The site on this OmpH family outer membrane protein from Flavobacteriia posed a problem of mixed chemistry. Its long helices presented nonpolar side chains scattered among lysines, glutamates and glutamines, and a binder had to lie along that surface while accommodating both kinds.

The target sequence was: MKKLIVITLGMLLFTACQKPLKIAYVDIEEIMKEYKGTKDIEAEMKVKSESLKKELDSLVINWQDKARAYQNKAQRMSSQKRAEQEQSLMQEQQQINQRQQEVQMQVQNEGQEKLKQITDEIKTFMDGYAKENGYNFVLGTSKENGNVMYGEAAADITDDVLVKLNKSYKNKK

The starting design, a two-helix minibinder of 67 residues, was: PSLRERFMRLQRELFGDLLELPKQAARALARLLASGGGDEDSERRRRLARQAEEQAEEIERRRRALQ

All structures and effects on binding were computed rather than measured. Each trial mutated the parent, meaning the best binder so far.

Trial 1 made Phe15Asn in the binder's first helix, removing a ring that lay against target Gln104, Val107 and Gln108. Following this mutation, the target was predicted to be bound worse than by the parent. Asn15 reached only Gln104, and the binder's Gln11 lost its hydrogen bond to the backbone of target Val107. Uncovering that valine may have been the cost in this parent, which was retained.

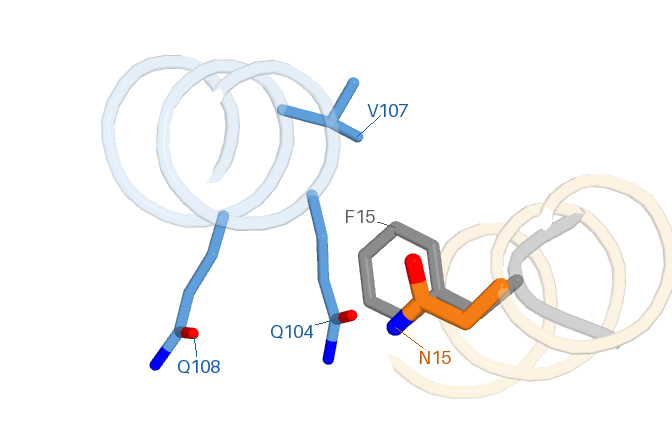
Phe15Asn, with the old side chain gray, the new one orange, and target Gln104, Val107 and Gln108 blue. In every panel, a dashed line is a polar contact in that particular model; a bond that most other predictions lack is treated as absent in the text.

Trial 2, Leu3Val, shortened a residue that touched target Met32, Thr38, Leu115 and Ile118 and made a backbone hydrogen bond to Glu29. Predicted binding strength seemed higher than for the parent, and the mutation was kept. Valine sat against target Met32, Lys33 and Thr38 without the hydrogen bond, while the binder's Phe7 picked up Ile118. The smaller side chain perhaps let the helix settle differently.

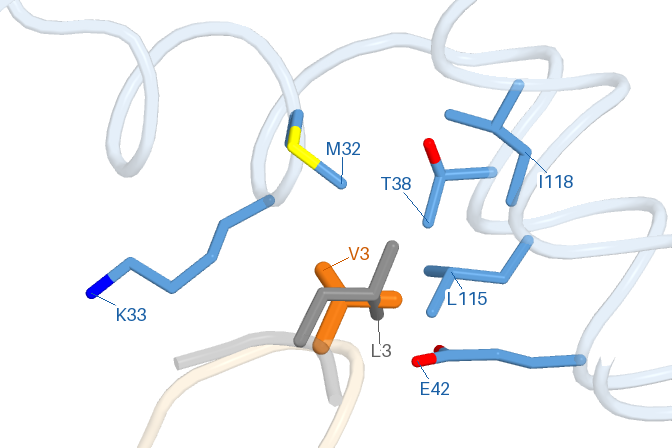
Leu3Val among target Met32, Lys33, Thr38, Leu115 and Ile118.

Trial 3 paired Leu14Thr with Arg45Gly. The leucine had rested on target Ser49 and Val107, and the arginine, in the second helix, had formed a salt bridge with Glu86. Put simply, the pair was expected to stick far less tightly, and it was dropped. Threonine kept only Ser49, and glycine had no steady partner. Lost nonpolar contact, lost charge pairing and a more flexible helix could each have contributed.

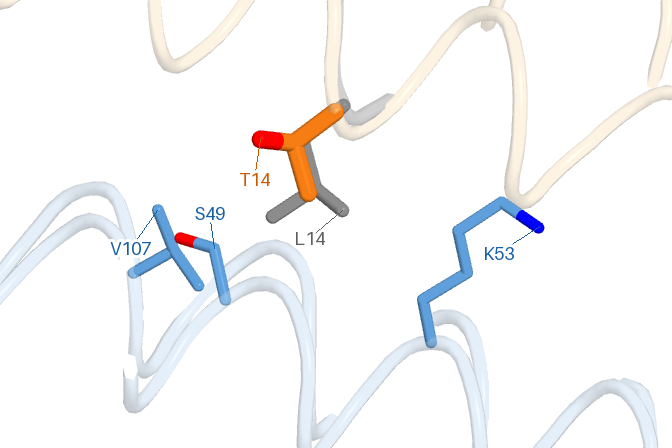
Leu14Thr beside target Ser49, Lys53 and Val107.

Trial 4, Leu48Tyr, enlarged a second-helix residue lying on target Met90. The computed affinity came out about even, so the parent stayed. Tyrosine held Met90 and added Glu86, but contacts elsewhere were both gained and lost, possibly cancelling out.

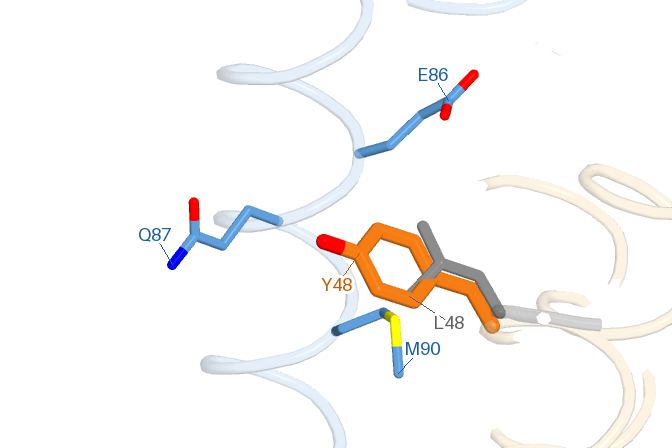
Leu48Tyr near target Glu86, Gln87 and Met90.

Trial 5 combined Leu10Phe and Pro22Val, where leucine had grazed target Lys46 and proline had touched Val60. With both introduced, the predicted verdict was improvement, and this became the parent. Phe10 spread over target Met45, Lys46 and Ser49, and Val22 met Asn97 and Gln100. Either the broader ring or the removal of a mid-helix proline could have been responsible.

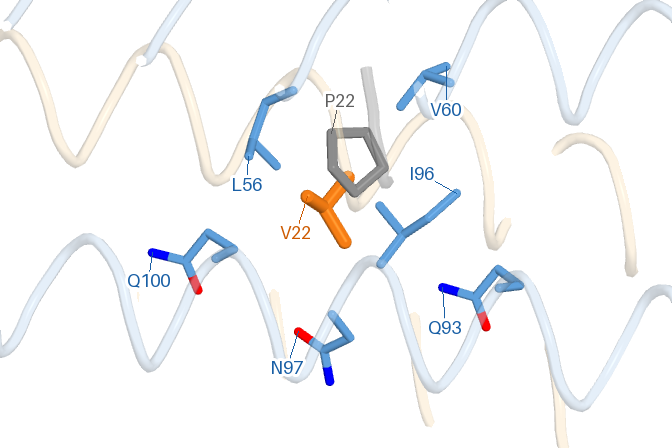
Pro22Val with target Val60, Ile96, Asn97 and Gln100.

Trial 6 brought Leu14Phe, Ala25Val, Ala52Leu and Ile59Phe. Leu14 had contacted target Ser49, Lys53 and Val107, Ala25 had faced Trp63, Ala52 had brushed Met90, and Ile59 had lain on Asn97. Afterward the target was predicted to be bound better, and all four were carried forward. Phe14 added target Val103, and Val25 added Val60 and Gln93, whereas Leu52 only skimmed Gln93 and Phe59 stayed on Asn97. Fuller coverage of the target's valines was a plausible cause, though no mutation was isolated.

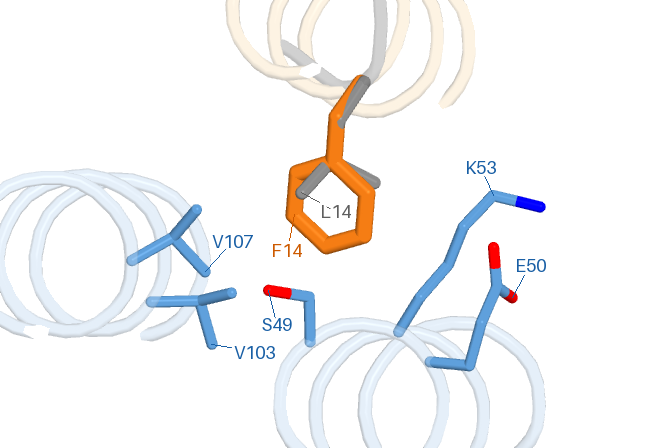
Leu14Phe among target Ser49, Lys53, Val103 and Val107.

Trial 7, Leu32Ile, moved the branch point of a side chain set against target Ala67, Tyr70 and Gln71. Modelled binding strength seemed level with the parent, which stayed. Isoleucine met the same residues, suggesting that this patch accepted either shape.

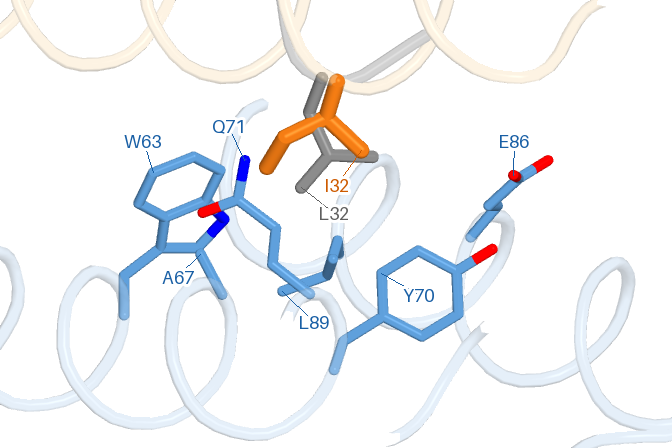
Leu32Ile beside target Ala67, Tyr70 and Gln71.

Trial 8 made Gln11Ser, Phe14Asp, Leu19Ile and Leu29Ala. Gln11 had bonded to the target's Val107 backbone, Phe14 had spanned Ser49, Lys53, Val103 and Val107, Leu19 had grazed Gln100, and Leu29 had nestled among Trp63, Leu89, Met90 and Gln93. This binder was expected to stick far less tightly and was discarded. Asp14 gained a hydrogen bond to target Ser49 and a salt bridge to Lys53 but left the valines. Ser11 lost the backbone bond, Ala29 gave up target Leu89 and Gln93, and Ile19 changed little. The new polar links apparently could not repay the lost nonpolar burial.

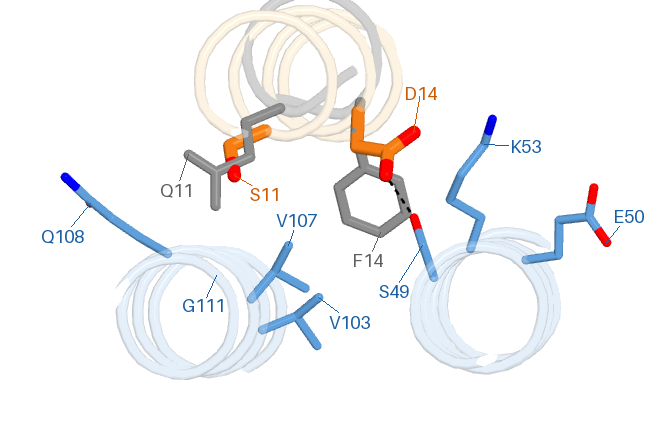
Phe14Asp and Gln11Ser with target Ser49, Lys53, Val103 and Val107.

Trial 9, Gln55Thr, replaced a second-helix residue hydrogen-bonded to target Gln93 and Asn97. Predicted affinity came out about even, and the parent stood. Threonine made no lasting contact, so those bonds were probably worth little more than bonds to water.

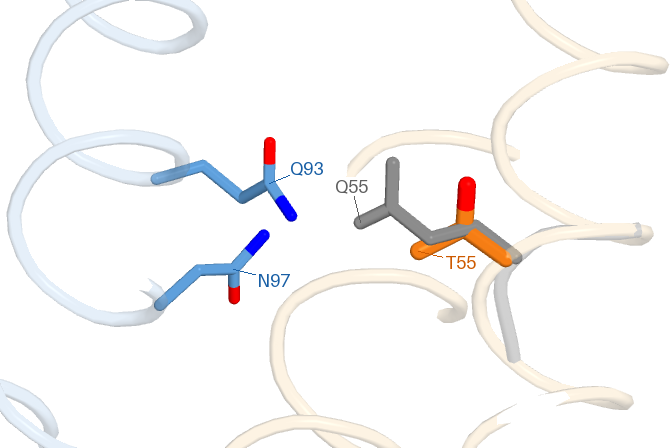
Gln55Thr near target Gln93 and Asn97.

Trial 10 joined Phe15Asn, at the ring covering target Gln104, Val107 and Gln108, with Leu32Ile, next to Ala67, Tyr70 and Gln71. The computed verdict was essentially no change, and neither was kept. Asparagine again held only Gln104, while isoleucine preserved its contacts. Unlike in trial 1, the binder's Gln11 kept its hydrogen bond, and Phe14 now covered target Val107, which may have cushioned the loss.

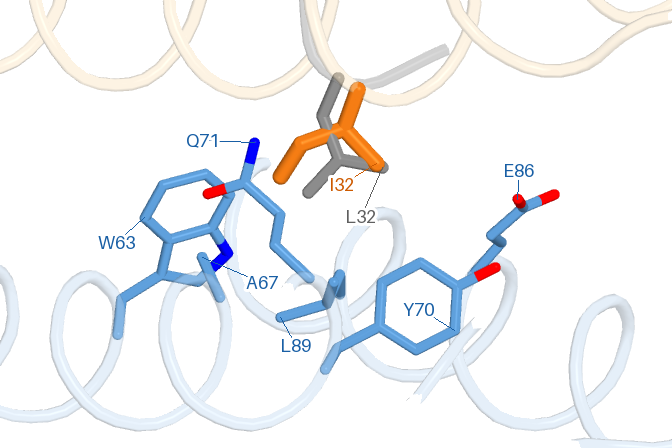
Leu32Ile with target Trp63, Ala67, Tyr70 and Gln71.

Trial 11 introduced Phe14Tyr and Val22Tyr. The phenylalanine had touched target Ser49, Lys53, Val103 and Val107, and the valine Ile96 and Gln100. Following these mutations, the target was predicted to be bound far worse, and both were rejected. The tyrosines kept those partners, and Tyr14 even bonded to the Ser49 backbone, but the binder's Leu18 lost target Lys53 and Val103, and its Leu29 lost Leu89. Extra bulk at either position may have wedged the helix away.

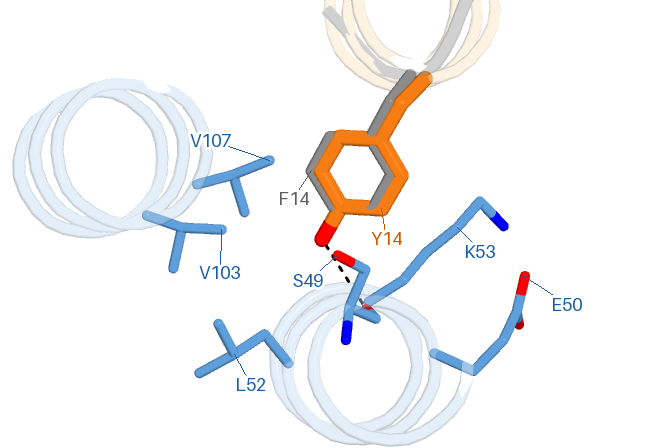
Phe14Tyr beside target Ser49, Lys53, Val103 and Val107.

Trial 12, Arg6Ala, removed the salt-bridge partner of target Glu42. Predicted binding strength seemed level with the parent, which was retained. Alanine found no stable contact, suggesting that the bridge had contributed little.

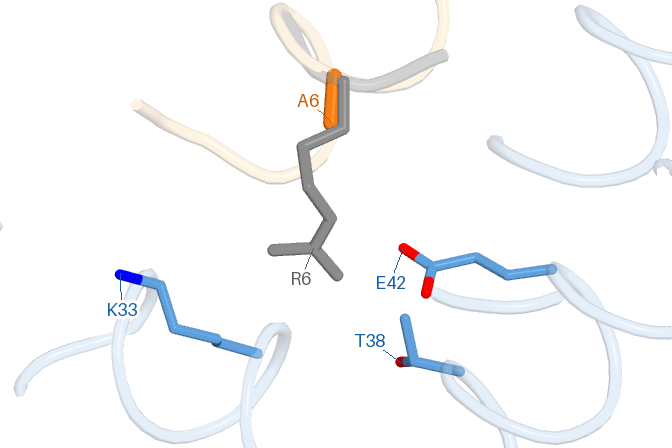
Arg6Ala near target Lys33, Thr38 and Glu42.

Trial 13 combined Val3Tyr, Phe14Asp, Phe15Leu and Leu33Ala. Val3 had touched target Met32, Lys33 and Thr38, the two rings had covered Val107 and its surroundings, and Leu33 had leaned on Glu86. In short, the binder was expected to stick far less tightly, and the set was dropped. Tyr3 added target Leu115 and hydrogen bonds to Glu29 and Glu42, but Asp14 scarcely reached Ser49, Leu15 held only Gln104, and Ala33 lost contact. Stripping the cover from target Val103 and Val107 was a likely contributor.

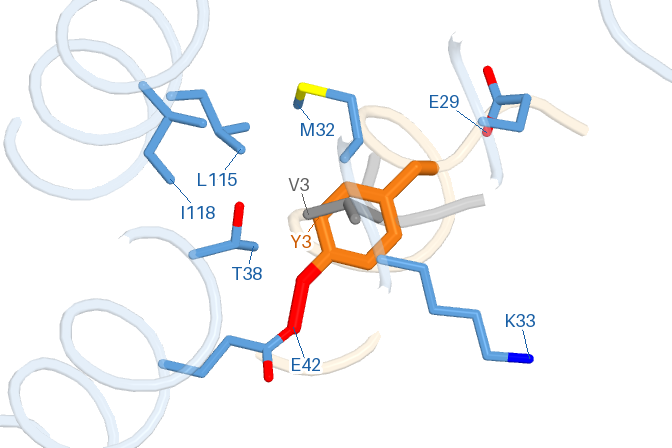
Val3Tyr among target Glu29, Met32, Lys33, Thr38, Glu42 and Leu115.

Trial 14 made Asp17Pro, Val25Pro, Arg45Lys and Leu52Ile. Asp17 had touched target Lys53, Val25 had met Val60, Trp63 and Gln93, Arg45 had paired with Glu86, and Leu52 had skimmed Gln93. Computed affinity came out far behind, so the parent stayed. Lysine preserved the salt bridge and Pro25 kept Val60 and Trp63, while Pro17 and Ile52 had no steady partners. Lacking backbone amide hydrogens, the prolines probably disrupted the first helix.

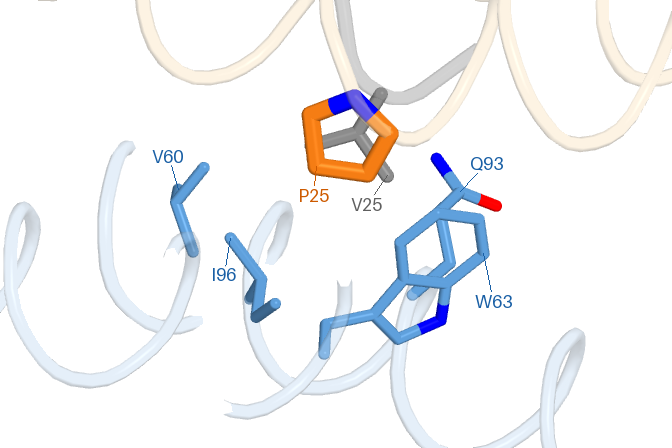
Val25Pro with target Val60, Trp63, Gln93 and Ile96.

Trial 15, Phe7Tyr, added a hydroxyl to a ring lodged among target Glu42, Met45, Lys114 and Leu115. The predicted verdict was no real change, and it was not adopted. Tyrosine instead touched target Gly111 and bonded to the Val107 backbone, apparently a fair exchange.

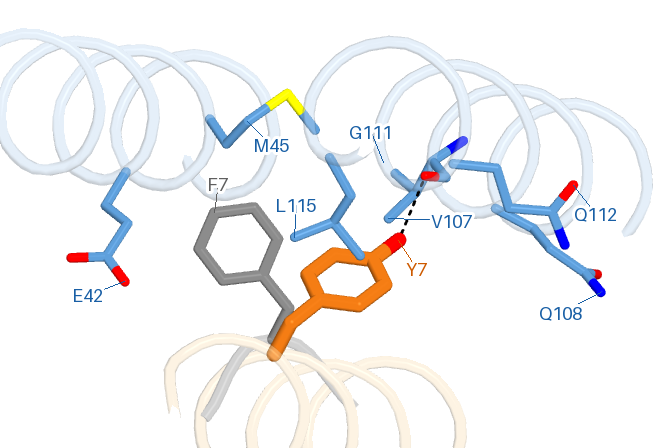
Phe7Tyr with target Glu42, Met45, Val107, Gly111 and Leu115.

Trial 16 paired Gln11Ile, at the residue bonded to the target's Val107 backbone, with Leu32Ile, beside Ala67, Tyr70 and Gln71. The target was predicted to be bound about as well as by the parent, which stood. Ile11 only brushed target Val107 and Gly111, and Ile32 kept its partners, so the hydrogen bond seemed dispensable here.

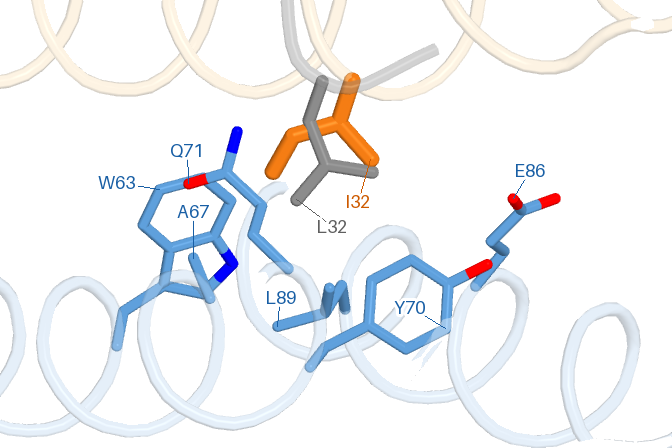
Leu32Ile near target Ala67, Tyr70, Gln71 and Leu89.

Trial 17 made Phe10Leu, Phe14Leu, Leu32Ile and Ala34Leu. Phe10 had covered target Met45, Lys46 and Ser49, Phe14 and Leu32 had occupied their usual patches around Val107 and Tyr70, and Ala34 had lacked a partner. Modelled binding strength seemed level with the parent, and none was kept. Leu10 lost target Ser49 and Leu14 lost Val103, but their other contacts persisted, and contacts at binder positions 32 and 34 were unaltered. Leucine apparently sufficed here, which cautioned against crediting the earlier gains to the rings alone.

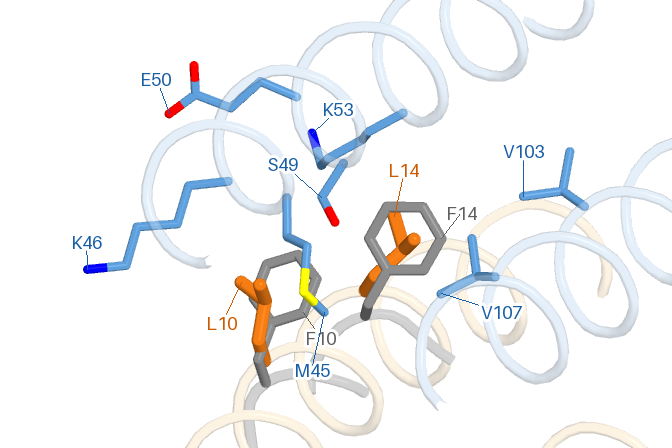
Phe14Leu and Phe10Leu with target Met45, Lys46, Ser49, Lys53, Val103 and Val107.

The best design was therefore the one from trial 6, carrying Leu3Val, Leu10Phe, Leu14Phe, Pro22Val, Ala25Val, Ala52Leu and Ile59Phe. It was predicted to bind far better than the start, with a confidently modelled interface.

Its sequence was: PSVRERFMRFQREFFGDLLELVKQVARALARLLASGGGDEDSERRRRLARQLEEQAEEFERRRRALQ

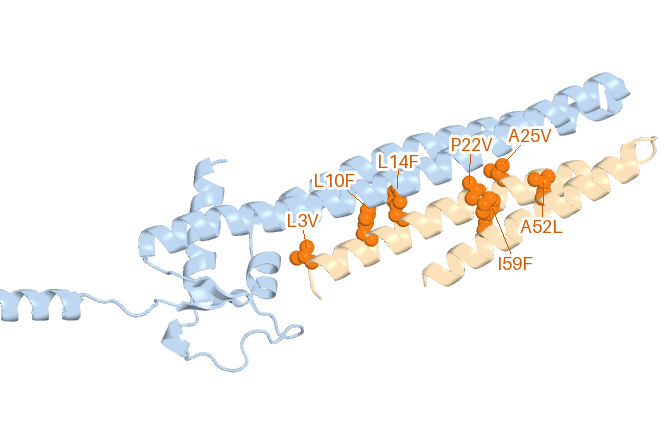
The final complex, with the target pale blue, the binder pale orange, and side chains that differ from the start as orange spheres.

The predictions favored an unbroken first helix with a nonpolar face running through binder positions 3, 7, 10, 14, 15, 18, 22, 25, 29 and 32. Valine was preferred to leucine at 3, the only gain traced to a single mutation. Phenylalanine or leucine suited 10 and 14, against target Met45 and Val107 respectively, and valines at 22 and 25 belonged to improving sets. Leucine at 29 covered target Trp63, Leu89 and Met90. Binder position 7 accepted phenylalanine or tyrosine, 32 accepted leucine or isoleucine, and the value of the ring at 15 seemed to depend on the parent. The polar links from binder Arg6, Gln11 and Gln55 each appeared expendable. The predictions disfavored sets with threonine or aspartate at 14, tyrosines at both 14 and 22, prolines within the first helix, or glycine at 45, although each of these was seen only alongside other mutations.